Engineer: The target is a BolA family transcriptional regulator from Pseudomonadota, with this sequence: MSAERKQLLEERLQPLQPSHLDIVDESHLHAGHAGSKSGASHFRLYIWTPQFAGLTTLARHRLVYDRVQDLMPYPIHALSIVAKEHL

The starting nanobody is: EVQVVESGGGLVQPGGSLRLSCAASGFTPNDVIRAMGWYRQAPGNQHERVAIIHYDGSTDYPDSVKGRFTISRDNAKNTGYLQMNSLKSEDTAVYYCATGVLKELKIIEFYWGQGTQVTVSS

Predicted complex (target, then binder):
Amino acid sequence: MSAERKQLLEERLQPLQPSHLDIVDESHLHAGHAGSKSGASHFRLYIWTPQFAGLTTLARHRLVYDRVQDLMPYPIHALSIVAKEHL
Amino acid sequence: EVQVVESGGGLVQPGGSLRLSCAASGFTPNDVIRAMGWYRQAPGNQHERVAIIHYDGSTDYPDSVKGRFTISRDNAKNTGYLQMNSLKSEDTAVYYCATGVLKELKIIEFYWGQGTQVTVSS
């Protein structure tokens, strides 16, 4: 389940040509959200790419969201994004 | 805390119409809505997406509802709508609204409502 969802994220994000991509499963930290009945999954994404150059934080987030939006909210309920241009 | 409330469900005959509403509230000043979507679940099934509208106005529908369902939103009221026409018995389900929110420019998270029952039966 976790590995499958990480692989889906990795596949979606390849067009951003990341120089660094690390995906951490934080689902156990967010269990028990009111109103949610799914086995909600929460991931933290660390992604570095030159494609973020000159972009605001909001614009970087938009690039990531556009790549992964078909995975949200199911099977991926929440995604924390740390987006950097490089190291 | 972000809350999502659906309304507009009910019992209709095949060929009938319903309009569902999704009201989202509880945002902080830095929260930004990225998407509003409608999902349905019949007993024994997983959630099925039936419509989504994204921040840029683009929409997506599965073939099972395309041409019959129309999603729209009113950004000023943080409210989304699902117009369901030409309803069929297979549309019977609990319909959930999910609102994707970018919180504090850090995390996108979807918030679900409690669901509203739609029953299509003669």

Analyst: All structures and binding outcomes here are computed predictions, and none comes from a laboratory measurement.

Engineer: Numbering each chain sequentially, the first candidate has phenylalanine in place of His54, in the binder's CDR2. What does the histidine touch, and how does the edit fare?

Analyst: His54 hydrogen-bonds to the target's Tyr65 and rests against its Gln69. The candidate is predicted to bind worse than the starting design, which remains the parent, meaning the best design so far. No reliable pose emerges, but phenylalanine's ring cannot make that hydrogen bond, a plausible cause.

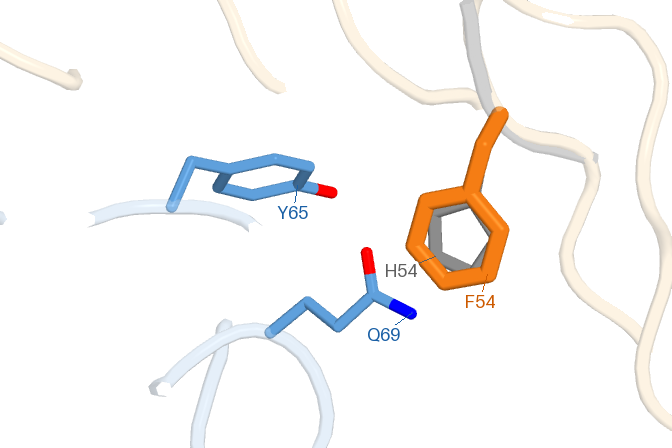
Phenylalanine (orange) in place of binder His54 (gray), laid onto the parent's pose beside target Tyr65 and Gln69 (blue). In every panel, a dashed line is a polar contact in that particular model; the text goes by what most predictions agree on, which may be fewer bonds.

Engineer: What about valine in place of Leu105, in the binder's CDR3?

Analyst: Leu105 lies against Leu58 on a target helix. The edit is a predicted loss, so leucine stays. The new contacts are uncertain, though valine is shorter and may not reach that hydrophobic partner.

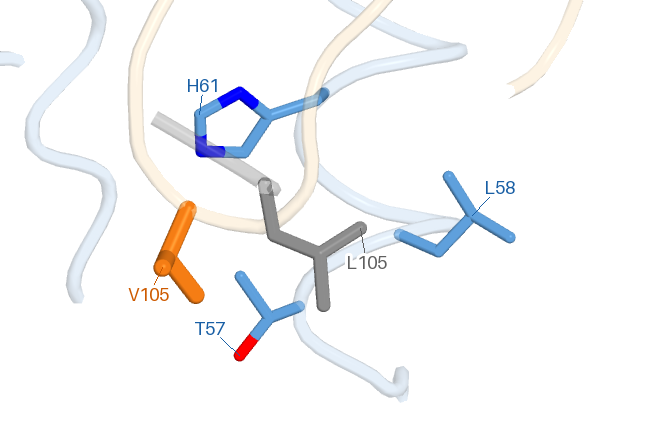
Valine in place of binder Leu105, with target Thr57, Leu58 and His61.

Engineer: And next door, tyrosine in place of Lys106?

Analyst: Lys106 makes a backbone-to-backbone hydrogen bond with Ile81 in a target strand. Tyrosine is predicted to impair binding and is dropped. The complex has no dependable pose, and the old contact doesn't explain the loss, since tyrosine offers the same backbone.

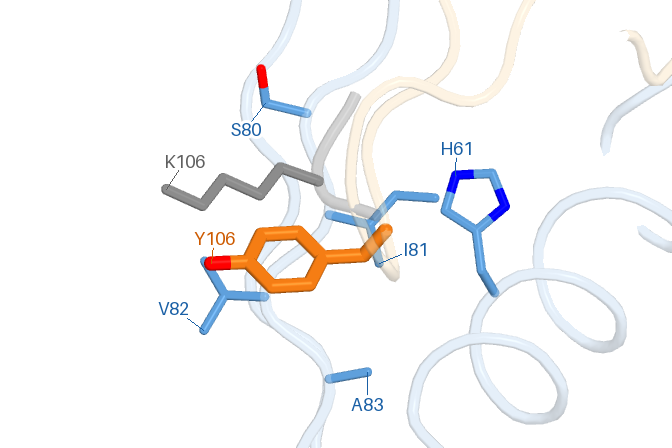
Tyrosine in place of binder Lys106, laid onto the parent's pose near target His61, Ser80, Ile81, Val82 and Ala83.

Engineer: Back in CDR2, how does glutamine in place of Tyr55 do?

Analyst: Tyr55 lies across the target's Arg62 and Tyr65 and hydrogen-bonds to its Asp66. This candidate is a poorer predicted binder, and the parent stands. Where glutamine would sit is unclear. It can form hydrogen bonds, but probably cannot cover the helix as a broad ring does.

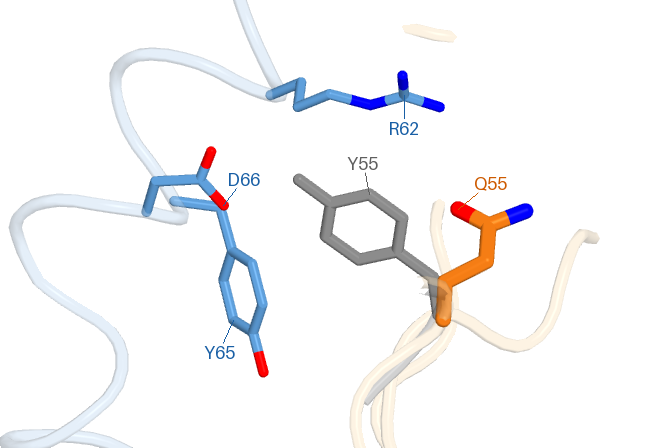
Glutamine in place of binder Tyr55, laid onto the parent's pose with target Arg62, Tyr65 and Asp66.

Engineer: What happens with threonine in place of Ile107, in CDR3?

Analyst: Ile107 touches Leu79 and Ser80 on the target strand. The edit is predicted to improve binding, and this candidate becomes the parent. Thr107 gives up the Leu79 contact but stays against Ser80 and now hydrogen-bonds to it. Threonine keeps the branched shape that suits a strand, and its hydroxyl likely makes a better neighbor for serine.

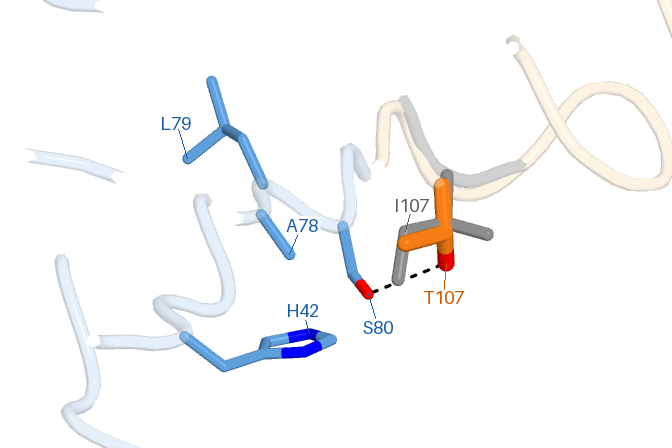
Threonine in place of binder Ile107, with target His42, Ala78, Leu79 and Ser80.

Engineer: With Thr107 carried forward, what does methionine in place of the binder's Phe110 do?

Analyst: Phe110 nestles against the target's Met72 and Pro73, while its backbone pairs with that of target His77. The predicted loss is large, so phenylalanine stays. The binder cannot be placed with confidence. A flexible methionine is probably a poor substitute for a rigid, flat ring against this nonpolar stretch of loop.

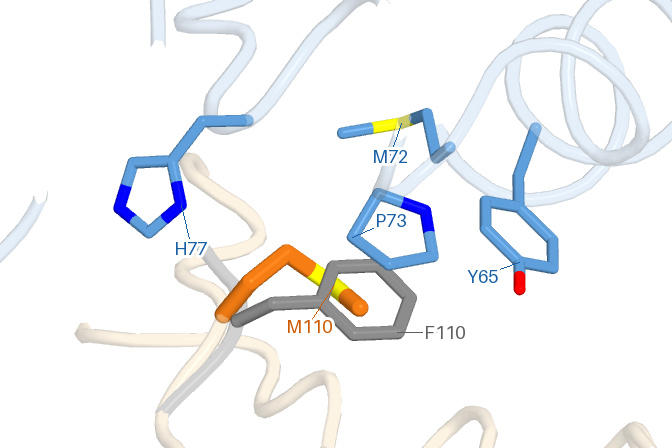
Methionine in place of binder Phe110, laid onto the parent's pose with target Tyr65, Met72, Pro73 and His77.

Engineer: How about serine in place of Glu109, also in CDR3?

Analyst: Glu109 hydrogen-bonds to the target's His77 and leans on both His77 and Ala78. Serine is predicted to bind worse and is not kept. Its contacts are unresolved, but it may be too short to span those residues.

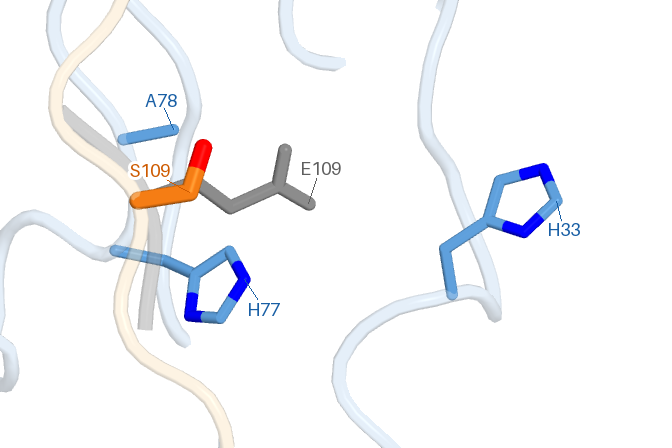
Serine in place of binder Glu109, with target His33, His77 and Ala78.

Engineer: And serine in place of the binder's His54?

Analyst: The histidine still bonds to target Tyr65 and touches Gln69. This candidate is a far poorer predicted binder, leaving the parent unchanged. No trustworthy pose results. Serine is polar, but its hydroxyl likely falls short of where the ring reaches.

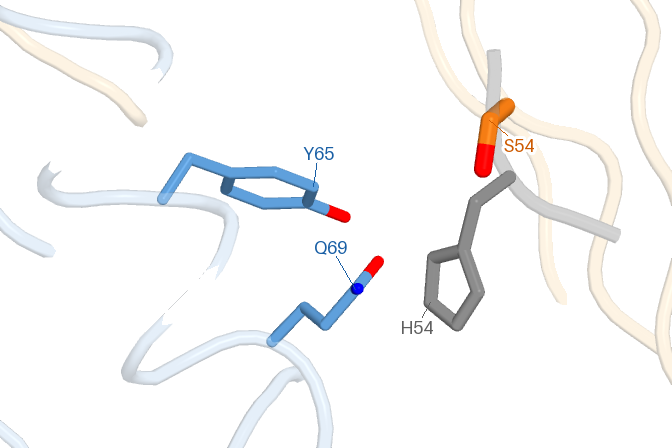
Serine in place of binder His54, with target Tyr65 and Gln69.

Engineer: What comes of asparagine in place of Ile108, in CDR3?

Analyst: Ile108 sits among the target's Tyr65, Met72 and Ile81, with a backbone hydrogen bond to its Leu79. The edit is predicted to impair binding severely and is discarded. There is no firm pose to inspect, but burying a polar amide among these largely hydrophobic side chains is probably costly.

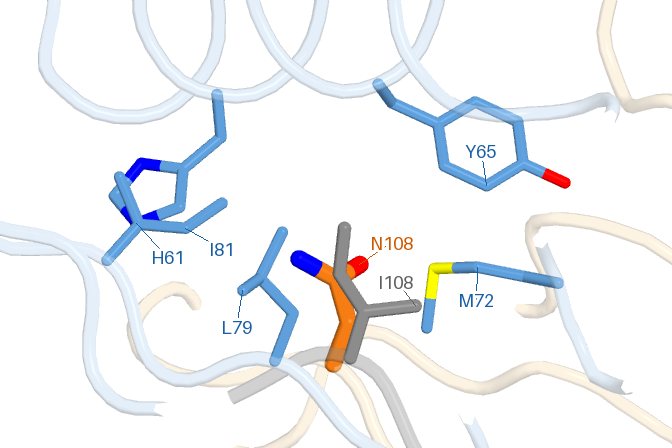
Asparagine in place of binder Ile108, laid onto the parent's pose with target Tyr65, Met72, Leu79 and Ile81.

Engineer: What about methionine in place of Ile108?

Analyst: It replaces the same isoleucine amid target Tyr65, Met72 and Ile81. The result is a predicted loss, so the parent holds. The binder shifts: Met108 meets the target's Leu58 and His61, with backbone hydrogen bonds involving His61 and Ile81. Binder Glu1 and Tyr39 gain hydrogen bonds to target His33 and Tyr65, respectively, but binder His54 loses Tyr65 and Gln69, and binder Leu102 loses His61. Hydrophobicity alone seems insufficient without the matching shape.

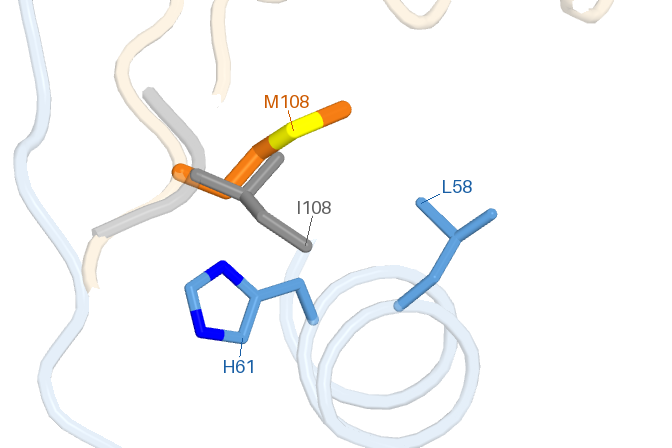
Methionine in place of binder Ile108, with the parent laid onto the new pose near target Leu58 and His61.

Engineer: How does the binder fare with valine in place of His54?

Analyst: This removes the ring that contacts target Tyr65 and Gln69. The candidate is predicted to bind far worse and is set aside. Its placement is uncertain, but valine has neither histidine's reach nor its polar nitrogens, and both may matter.

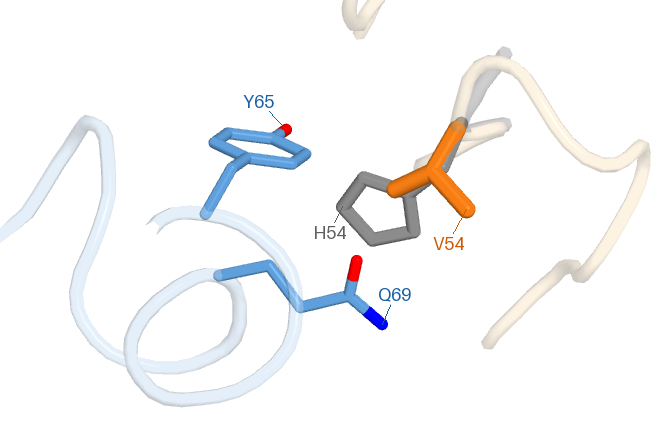
Valine in place of binder His54, laid onto the parent's pose with target Tyr65 and Gln69.

Engineer: And with tyrosine in place of His54?

Analyst: The same contacts with target Tyr65 and Gln69 are involved. It is a large predicted loss, again without a credible pose, and histidine stays. Tyrosine is aromatic and can hydrogen-bond, but its hydroxyl sits farther out. Together with phenylalanine, serine and valine, it suggests that this site needs a polar atom just where histidine's compact ring puts one.

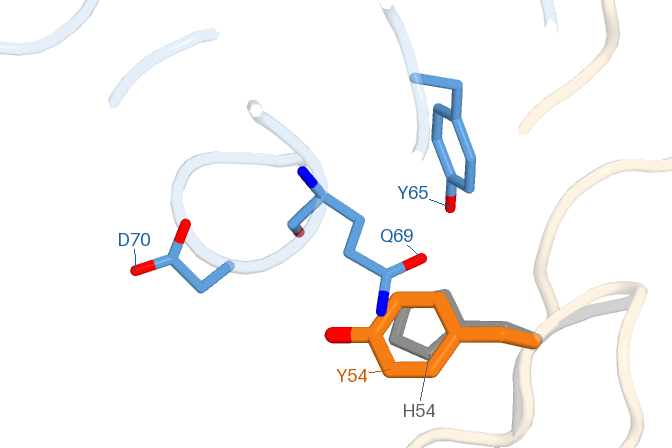
Tyrosine in place of binder His54, laid onto the parent's pose with target Tyr65, Gln69 and Asp70.

Engineer: What does arginine in place of the binder's Glu109 do?

Analyst: Glu109 lies along target His77 and Ala78, hydrogen-bonded to the histidine. Arginine brings a large predicted gain and joins Thr107 in the new parent. Arg109 still rests on both residues, and it also reaches target His33, where its hydrogen bond now goes. Given the predicted loss with serine, length probably helps, though the reversed charge may contribute too.

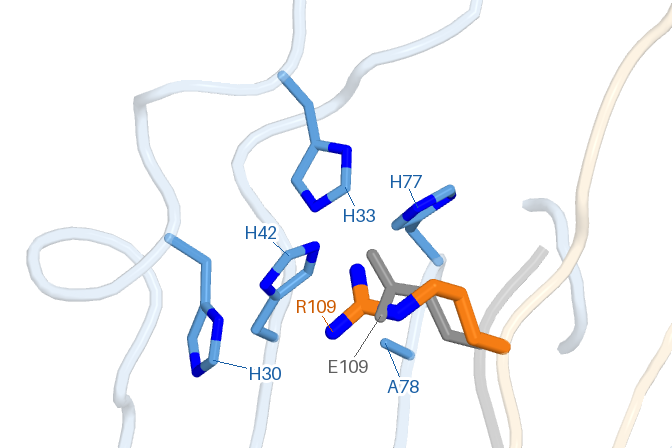
Arginine in place of binder Glu109, with target His30, His33, His42, His77 and Ala78.

Engineer: In CDR1, how about methionine in place of Arg34?

Analyst: Arg34 presses against the target's Tyr65. This candidate is predicted to bind far better and becomes the parent. Met34 touches target Arg62 as well as Tyr65. Binder Val32 and Leu105 also settle onto target Leu58, and binder His54 onto Tyr65. In the starting design Arg34 lies near the positively charged Arg62, so a neutral side chain plausibly lets the binder sit closer to this helix without repulsion.

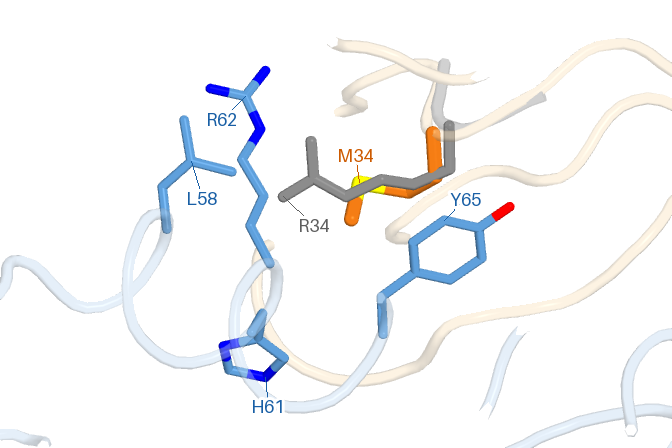
Methionine in place of binder Arg34, with target Leu58, His61, Arg62 and Tyr65.

Engineer: On that parent, what about phenylalanine in place of Val32, also in CDR1?

Analyst: Val32 touches the target's Leu58. Predicted binding is about the same, so valine is retained. Phe32 meets the same leucine. Binder Leu105 picks up target Thr57, while binder Asp56 comes near the similarly charged target Asp66. These effects may cancel, or the larger ring may simply add little.

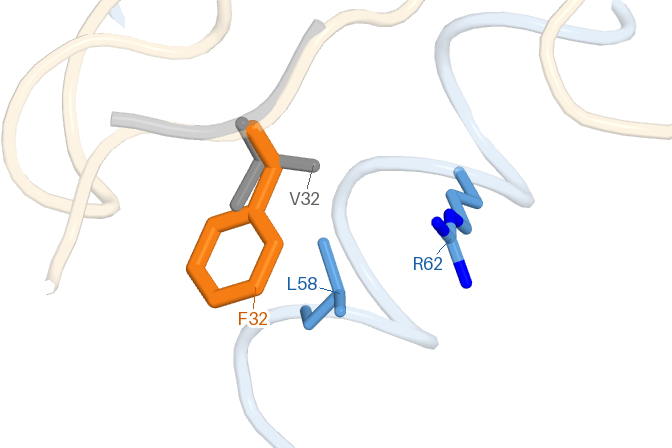
Phenylalanine in place of binder Val32, with target Leu58 and Arg62.

Engineer: And valine in place of the binder's Ile108?

Analyst: Ile108 still bridges target Tyr65, Met72 and Ile81. The edit is predicted to impair binding and is not carried forward. Val108 keeps the backbone bond to target Leu79 and the Met72 contact, but loses Tyr65 and Ile81. Binder Lys106 gains a backbone hydrogen bond to target His61, apparently too little compensation. Being a carbon smaller, valine likely underfills the site.

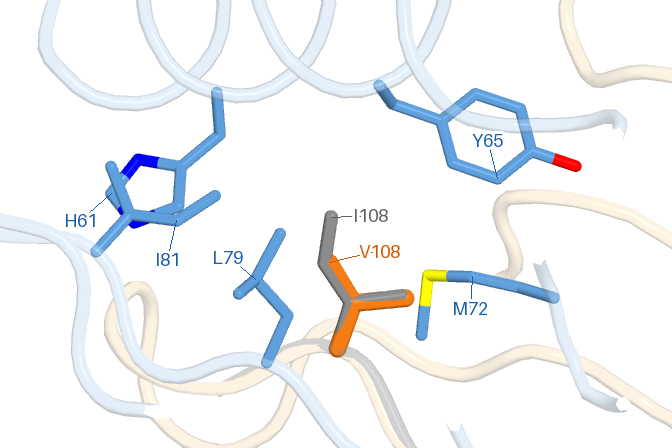
Valine in place of binder Ile108, with target His61, Tyr65, Met72, Leu79 and Ile81.

Engineer: What happens with glutamate in place of the binder's Tyr55?

Analyst: In this parent Tyr55 covers target Arg62, Tyr65 and Asp66, hydrogen-bonding to the aspartate. The candidate is a poorer predicted binder, so tyrosine stays. Glu55 touches only Arg62, forming a salt bridge. Binder Tyr39, Phe110 and Trp112 gain contacts, but binder His54 loses its hold on Tyr65, and binder Arg109 no longer rests on target His77. As with glutamine, losing the ring probably costs more than a polar replacement returns.

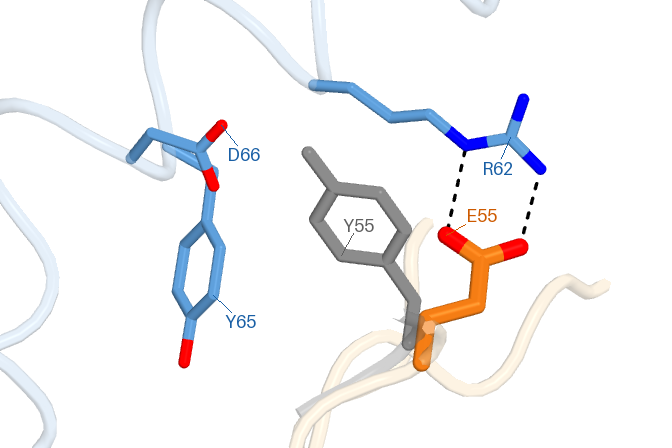
Glutamate in place of binder Tyr55, with target Arg62, Tyr65 and Asp66.

Engineer: Which candidate is best overall?

Analyst: The one with methionine in place of Arg34, threonine in place of Ile107 and arginine in place of Glu109. It is predicted to bind far better than the start, with a confidently modelled interface. Its sequence is: EVQVVESGGGLVQPGGSLRLSCAASGFTPNDVIMAMGWYRQAPGNQHERVAIIHYDGSTDYPDSVKGRFTISRDNAKNTGYLQMNSLKSEDTAVYYCATGVLKELKTIRFYWGQGTQVTVSS

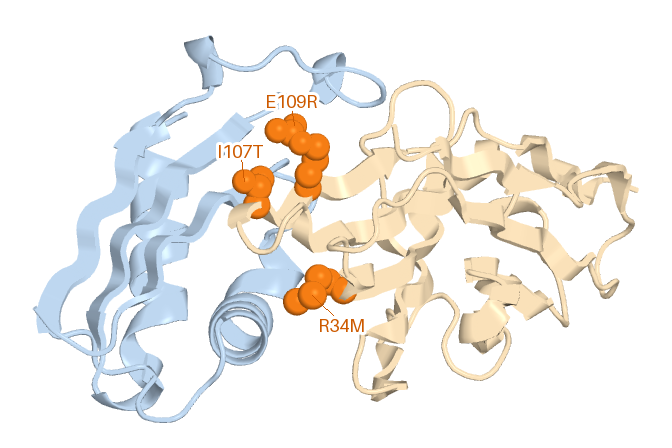
The final complex, with the target pale blue, the binder pale orange, and binder Met34, Thr107 and Arg109 as orange spheres.

Engineer: So what does this target want from a binder?

Analyst: The predictions favor a CDR3 whose backbone at 106, 108 and 110 pairs with target Ile81, Leu79 and His77. Along it, they favor leucine at 105, lysine over tyrosine at 106, threonine's hydroxyl at 107, a snug isoleucine at 108 and an aromatic ring at 110. Position 109 suits a long arginine, which in the final model bonds to target His77 rather than His33.

Against the target helix bearing Arg62, Tyr65 and Asp66, they favor neutral methionine at 34, histidine at 54 and tyrosine at 55. The binder's framework residues Tyr39, Arg49 and Trp112 also meet the target around Met72 and Pro73, though no edit tests them.

They disfavor arginine at 34, shorter side chains at 105 and 109, and giving up the rings at 55 and 110. The large predicted losses come from edits to the binder's His54, Ile108 and Phe110, so those are the residues to preserve first.